# Reading a nanobody interface on VapC, swap by swap

The starting design was a 115-residue nanobody with no settled position on its target, the bacterial ribonuclease VapC. Every structure and binding effect described here, however plausible, was computed rather than measured.

Target sequence: MYLLDTNIISELRKGGRADPGVTAFFATLAAEDIYLSVLTIGEIRRGLENIRNRGDREQAARLEAWLDMVVADYADRILGFDLDCAQLWGRLMSPSPQHPIDKQIAAIALIYDLTVVTRNTEDFKSTGVRCINPFSPPLVT

Starting nanobody: QLQLVESGGGLVQAGGSMRLSCAASRNIEFANVGWHRQAPGKQRELVAKIGPLLPDYADSVKGRFTISRDNTKNTVYLQMNSLKVEDTAVYYCAARPPDDRPLYWGQGTQVTVSS

A model of the two together, with the target as the first chain:
Amino acid sequence: MYLLDTNIISELRKGGRADPGVTAFFATLAAEDIYLSVLTIGEIRRGLENIRNRGDREQAARLEAWLDMVVADYADRILGFDLDCAQLWGRLMSPSPQHPIDKQIAAIALIYDLTVVTRNTEDFKSTGVRCINPFSPPLVT
Amino acid sequence: QLQLVESGGGLVQAGGSMRLSCAASRNIEFANVGWHRQAPGKQRELVAKIGPLLPDYADSVKGRFTISRDNTKNTVYLQMNSLKVEDTAVYYCAARPPDDRPLYWGQGTQVTVSS
Repeated sequence: MYLLDTNIISELRKGGRADPGVTAFFATLAAEDIYLSVLTIGEIRRGLENIRNRGDREQAARLEAWLDMVVADYADRILGFDLDCAQLWGRLMSPSPQHPIDKQIAAIALIYDLTVVTRNTEDFKSTGVRCINPFSPPLVT
Repeated sequence: QLQLVESGGGLVQAGGSMRLSCAASRNIEFANVGWHRQAPGKQRELVAKIGPLLPDYADSVKGRFTISRDNTKNTVYLQMNSLKVEDTAVYYCAARPPDDRPLYWGQGTQVTVSS
């Protein structure tokens, strides 16, 4: 059971141009194994509103339609940040307050016993949450 | 007005492979795009679609068919492997742009799998 970080969702939106490691990882999964967090939805909305505020209203409208499809298709699989998550998040934020959004995502994942899928596993190491980076390693020069 | 043109159909032996293409007349990056098929005497059924995050497949084609999209060419592909006689049908490309516009259909391409 997996909780997807924003960078994974952005990569999946690329479709056939997505990283081969990401594509291979998700090819083995059923749709019911995938969860999203409300925090990730908020991060996507922020990026979309940044595009709108820079004046690219056509691209913003297209991303908004895509986001509406994500929310509709995953309605039962978007996890909230409730009181139990908030208490755990407070524990994760002391003594090190860095990466507060990532630690909120980690709190959700720990409460629901999920593995976080992300490009940035280092940002989650202090939390004890299980993480996977499905991206292909860079070529060695 | 969005127009869709399918290509790549034809005759193939069971166990063989075939790739269908669906060329769109304009950008489909954020459209919901899929392949449907209709066998003689049957209802049109969804075969595969590119969802907003993950592709979705009919149970009868999982592991054999792969849908993909090339946004630089405004083209969606259906790679069909390990073909069976029951895969014989007219295959239709369908797309819904993000604006709640109606579903647009191609004219269809015949796929015939012989034993």

Residues are numbered sequentially along each chain, without an antibody numbering scheme. Each mutant carried swaps in the nanobody's binding loops (CDR1, CDR2 and CDR3), and was built from and compared with the incumbent, the best design up to that point.

## 1. L53→V

The nanobody's L53 sat in CDR2, with no contacts that could be assigned. Swapping in valine made for a weaker predicted binder, so the starting design stayed.

The mutant had no reliable placement either, leaving no contacts to explain the drop. Valine is one carbon shorter than leucine and may have offered less hydrophobic reach.

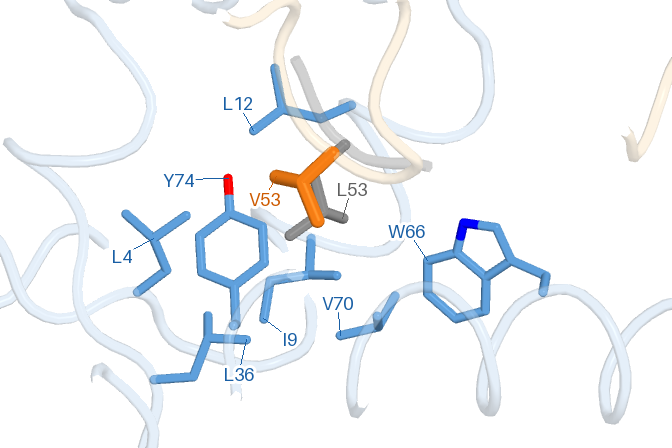
L53→V with target L12, L36, V70 and Y74, showing the old side chain in gray, the new one in orange and target residues in blue. In every panel, a dashed line is a polar contact in that particular model; a bond that most other predictions lack is treated as absent in the text.

## 2. P52→V + L54→T

These two CDR2 residues flanked L53 and likewise had no known partners. Introducing valine and threonine brought a decline in predicted binding, and both were dropped.

The pose remained uncertain. Losing proline can loosen a loop, and threonine is smaller and more polar than leucine, so either swap could have been responsible.

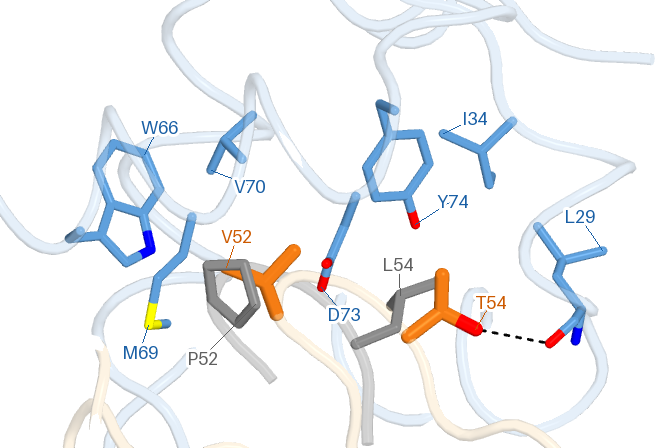
P52→V + L54→T with target I34, W66, M69, V70 and D73.

## 3. E29→Q

E29 carried a negative charge in CDR1 and had no defined contacts. Incorporating glutamine left predicted affinity about the same, and the starting design remained the incumbent.

No clear pose emerged. Glutamine is roughly glutamate without the charge, which suggested that this charge mattered little in the starting design.

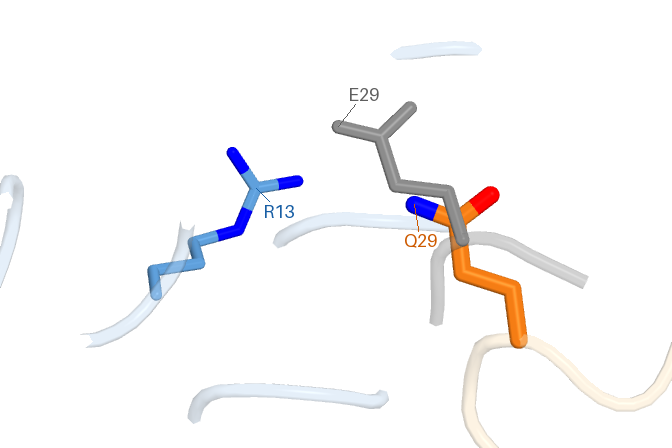
E29→Q with target R13.

## 4. D99→Y

D99 was another acidic residue without assigned partners, this time in CDR3. When the tyrosine mutant was assessed, its predicted binding was stronger than the starting design's, and it became the incumbent.

The nanobody now took a definite pose. Y99 lay against A65 and D68 on a target helix and hydrogen-bonded to the backbone of A65, while its own backbone bonded to D68. Tyrosine probably helped by supplying a broad ring and a hydroxyl, and perhaps by removing a negative charge that the target's D68 would repel.

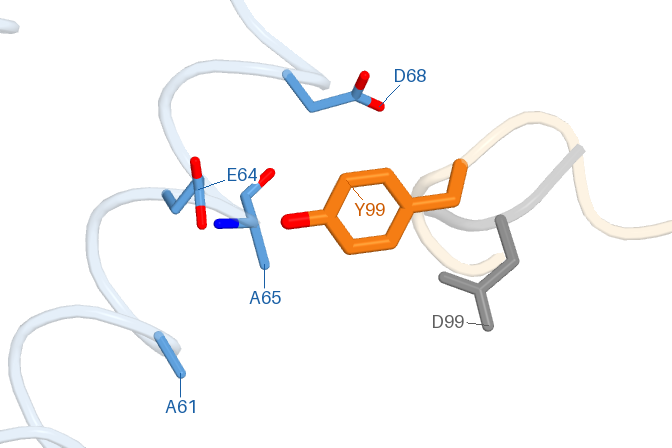
Overlay of D99→Y with target A61, E64, A65 and D68.

## 5. F30→L + P52→K

In CDR1, F30 rested against target R13, R62 and W66. In CDR2, P52 touched target M69, V70 and D73 and made a backbone hydrogen bond to W66. With leucine and lysine swapped in, the nanobody ended up a far weaker predicted binder, and the incumbent stood.

The defined pose was gone. Leucine removed an aromatic face, while lysine put a long, charged chain at a largely hydrophobic spot. Either could have done the damage.

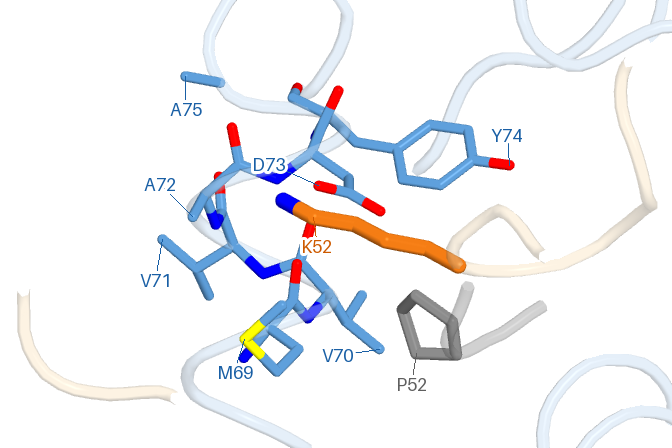
Overlay of P52→K with target M69, V70, D73 and Y74.

## 6. L53→Y

The nanobody's L53 nestled among target L12, V70 and Y74. Introducing tyrosine produced a steep decline in predicted binding, so leucine stayed.

This mutant could not be placed reliably. A rigid ring with a polar tip was probably a poor fit for that hydrophobic cluster. Together with the earlier valine result, this suggested a narrow size preference.

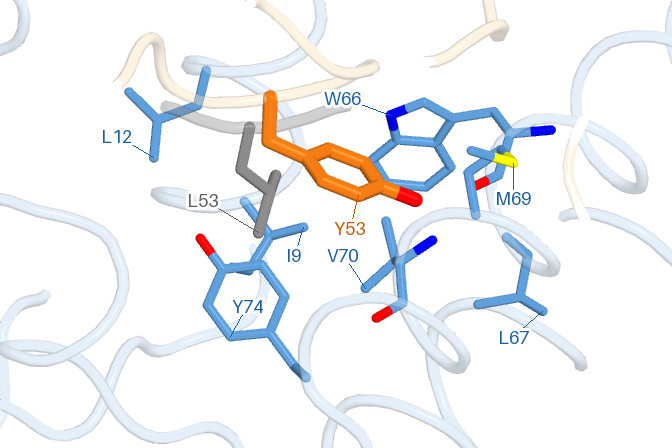
Overlay of L53→Y with target L12, W66, V70 and Y74.

## 7. L53→I

The same leucine, in contact with target L12, V70 and Y74, was exchanged for its isomer. Incorporating isoleucine did not appreciably alter predicted affinity, and the incumbent kept L53.

I53 still met target V70 and Y74, but touched L36 in place of L12. The site seemed to accept different branching as long as the side chain stayed aliphatic and leucine-sized.

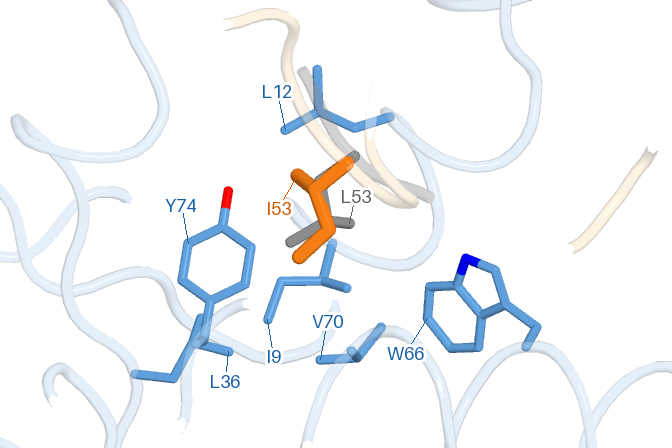
L53→I with target L12, L36, V70 and Y74.

## 8. E29→Y + R96→W

The nanobody's E29 formed a salt bridge with target R62, and R96 in CDR3 just grazed target M69. For the mutant with two aromatics in their place, modelled binding was far weaker than the incumbent's. Neither swap was kept.

No dependable pose remained. The lost salt bridge and the added bulk were both possible causes, although removing E29's charge had made little difference in the starting design.

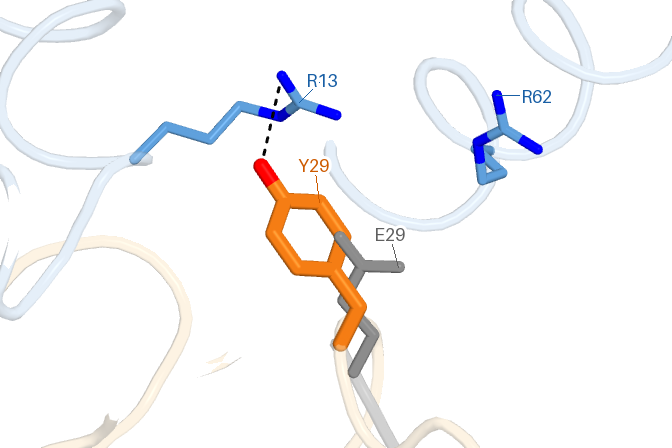
E29→Y with target R13 and R62.

## 9. N27→V + Y99→R

N27 in CDR1 only brushed target R62, whereas Y99 made packing contacts and hydrogen bonds with target A65 and D68. Swapping in valine and arginine left a much weaker predicted binder, which was set aside.

The mutant had no settled position. Losing the tyrosine looked the likelier cause, given its earlier effect, but a cost from N27→V could not be excluded.

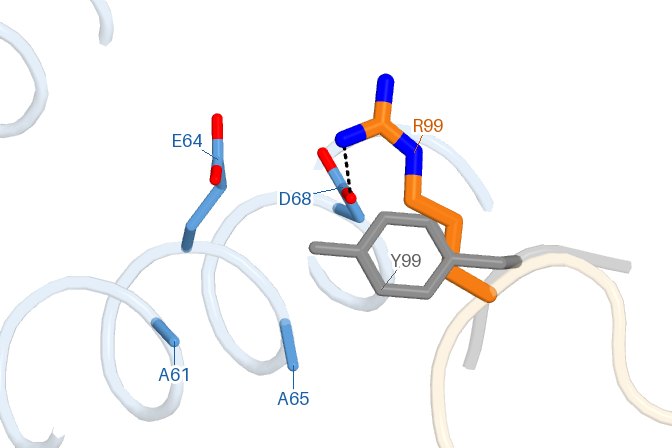
Y99→R with target E64, A65 and D68.

## 10. L54→W

L54 in CDR2 lay against the hydrophobic target residues L12, F26 and I34. Introducing tryptophan gave a large fall in predicted binding, and the incumbent held.

The pose became uncertain again. Tryptophan is hydrophobic too, but its double ring may have needed more room than this patch offered.

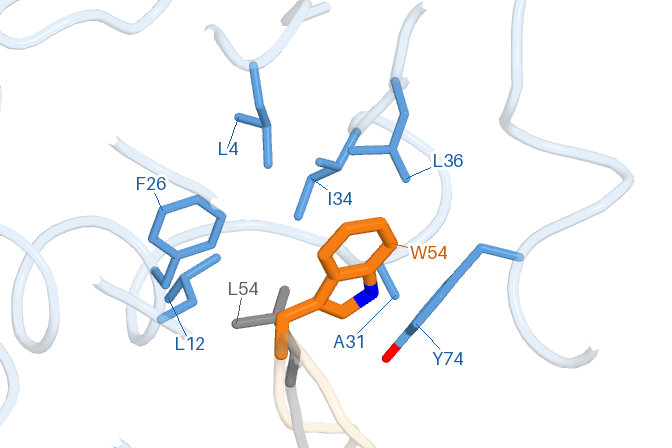
L54→W with target L12, F26, I34 and L36.

## 11. P97→V

P97 in CDR3 made only glancing contact with target M69. Incorporating valine boosted predicted affinity, and this mutant, carrying V97 and Y99, became the incumbent.

V97 touched M69 just as lightly, and the nanobody's N32 lost its packing against that methionine, so the contacts did not explain the gain. Releasing proline's backbone constraint may have let CDR3 settle more comfortably.

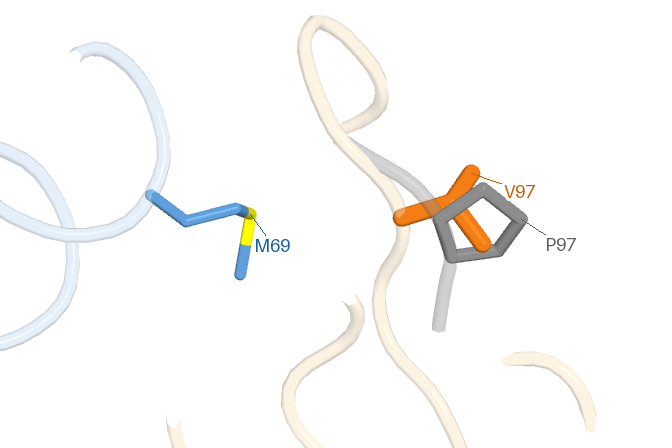
P97→V with target M69.

## 12. V97→W

The newly installed V97 sat at the fringe of target M69. The tryptophan mutant was assessed next, and its computed binding was far weaker than the incumbent's. Valine stayed.

No trustworthy pose was found. Light contact did not seem to mean spare room, since the large ring may have crowded the target or distorted CDR3 itself.

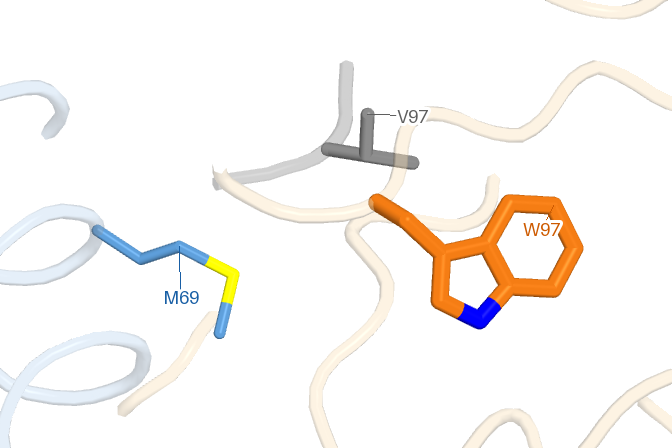
V97→W with target M69.

## 13. N32→H + P98→L

N32 in CDR1 hydrogen-bonded to target D73, and P98 in CDR3 pressed against target A65 and M69. With histidine and leucine swapped in, the nanobody was predicted to bind far more weakly, and both were discarded.

Its placement was no longer clear. Histidine may have disrupted the hydrogen bond, or leucine may have spoiled a close fit against the helix. The pair could not separate these possibilities.

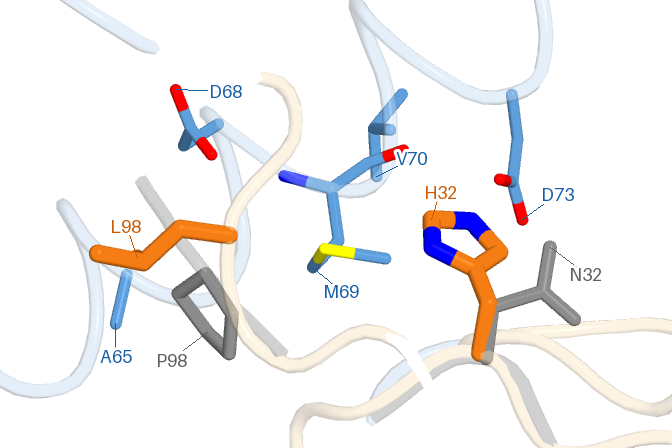
Overlay of N32→H + P98→L with target A65, M69 and D73.

## 14. Y99→H

In this incumbent, Y99 lay across target E64, A65 and D68. It hydrogen-bonded to the backbones of the first two, and through its own backbone to D68. Introducing histidine caused a sharp decline in predicted binding, so tyrosine was retained.

H99 touched and hydrogen-bonded to D68 but no longer reached E64 or A65. Elsewhere, the nanobody's N32 regained contact with target M69. The smaller ring apparently could not span the stretch of helix that tyrosine covered.

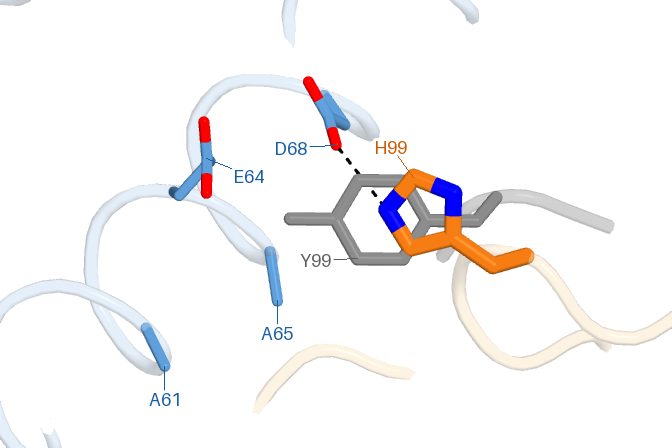
Y99→H with target E64, A65 and D68.

## 15. P52→L

The nanobody's P52 was tucked against target M69, V70 and D73. Incorporating leucine greatly reduced predicted affinity, leaving the incumbent in place.

The mutant lacked a well-defined pose. Unlike the earlier valine and lysine swaps here, this one came alone, so the loss could be assigned to position 52. Proline's compact shape or its hold on the backbone probably mattered more than hydrophobicity alone.

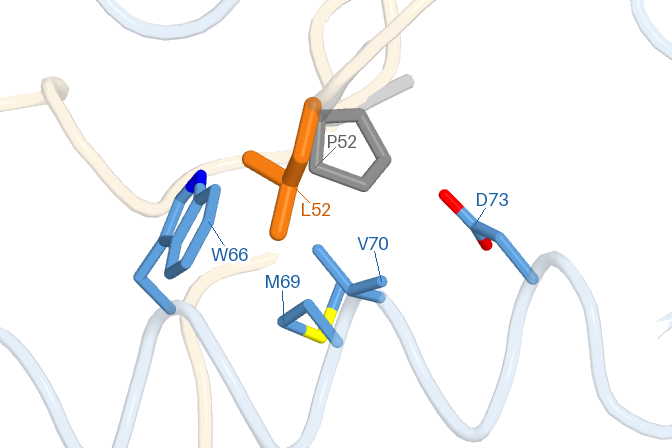
P52→L with target W66, M69, V70 and D73.

## 16. N32→S + P55→I

The nanobody's N32 hydrogen-bonded to target D73, while P55 in CDR2 had no consistent contact with VapC. For the mutant carrying serine and isoleucine, predicted binding was far stronger than the incumbent's, and both swaps were carried forward.

S32 kept the bond to D73, and I55 found no lasting partner. Elsewhere, the nanobody's K49 gained a salt bridge with target D73, L53 reached target L36, and R96 settled against target M69. F30 lost its contact with target W66, and Y99 its bond to the target's E64 backbone.

A shorter side chain at 32 may have allowed a closer approach to D73, or removing proline at 55 may have let CDR2 adjust. Neither swap was tested alone, so the credit belonged to the pair.

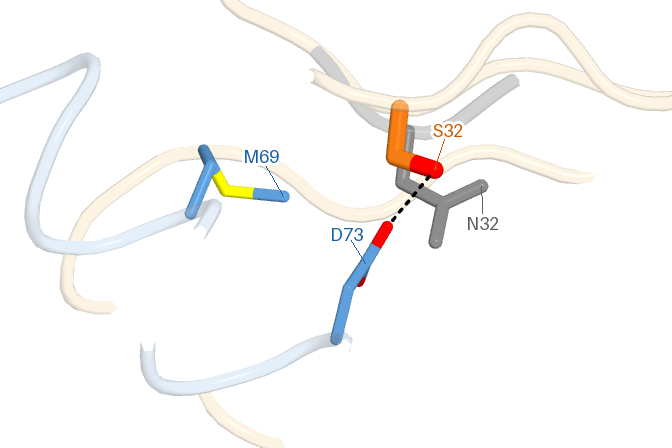
N32→S with target M69 and D73.

## 17. S32→V + R96→I

Both nanobody residues engaged target D73, S32 through a hydrogen bond and R96 through a salt bridge, and R96 also leaned on target M69. After valine and isoleucine were swapped in, the mutant was predicted to bind about as well as the incumbent, which kept its place.

V32 and I96 both rested on M69, giving up the polar links to D73. The nanobody's F30 and L53 gained contact with target W66, and L54 with target L12. Extra hydrophobic packing plausibly offset the lost polar interactions.

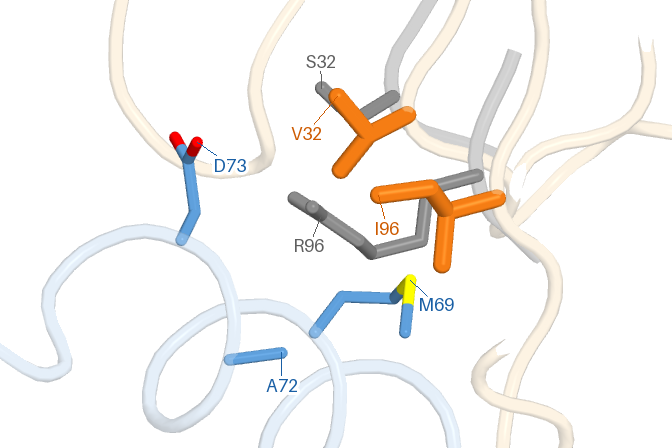
S32→V + R96→I with target M69, A72 and D73.

## 18. Y99→K

The nanobody's Y99 still lay against target A65 and D68 and hydrogen-bonded to both. Introducing lysine led to a large drop in predicted binding, and the incumbent was unchanged.

K99 only skimmed D68. A positive charge might seem a natural match for that aspartate, but a flexible chain apparently could not replace tyrosine's flat surface and well-placed hydroxyl.

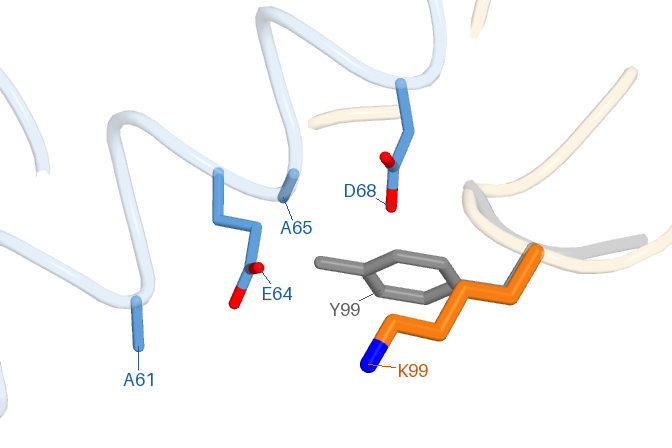
Y99→K with target E64, A65 and D68.

## The best design

The highest-ranked design was mutant 16, which carried N32→S + P55→I + P97→V + D99→Y. It was predicted to bind far better than the start, with a well-defined modelled interface.

Final nanobody: QLQLVESGGGLVQAGGSMRLSCAASRNIEFASVGWHRQAPGKQRELVAKIGPLLIDYADSVKGRFTISRDNTKNTVYLQMNSLKVEDTAVYYCAARVPYDRPLYWGQGTQVTVSS

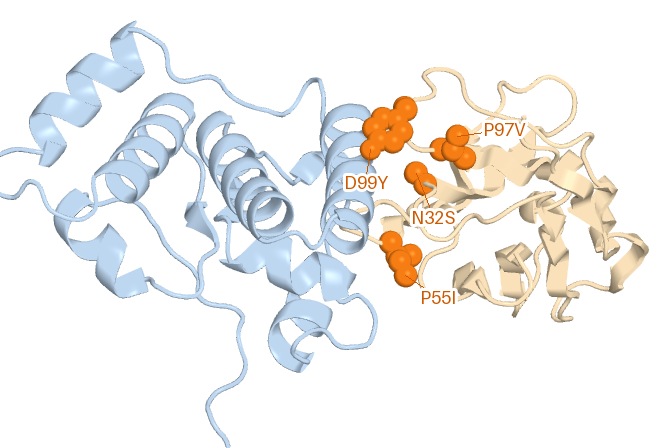
The whole final complex, with VapC in pale blue, the nanobody in pale orange and side chains that differ from the start as orange spheres.

## What VapC wants from a binder

The predictions favored a binder that covered the target's helical surface from R62 to Y74. At target A65 and D68, they preferred tyrosine at nanobody position 99, where it combined packing with hydrogen bonds. Aspartate, histidine and lysine all fared worse, as did a pair that included arginine. Nearby, the nanobody's F30 covered target R62 and A65, and P98 covered A65 and M69, though neither was tested alone. Position 97 did best with valine despite little direct contact.

In CDR2, the models favored proline at 52 against target M69, V70 and D73, and leucine or isoleucine at 53 against V70 and Y74. Leucine at 54 suited target F26 and I34.

Around target D73, the best predicted arrangement used a hydrogen bond from the nanobody's S32 and salt bridges from K49 and R96, in a design that also carried I55. Valine at 32 with isoleucine at 96 did about as well, with both contacting target M69.

The predictions argued against replacing the binder's P52 or Y99, shrinking L53, or putting large aromatics at 53, 54 or 97. At those three positions, they consistently favored moderately sized aliphatic side chains.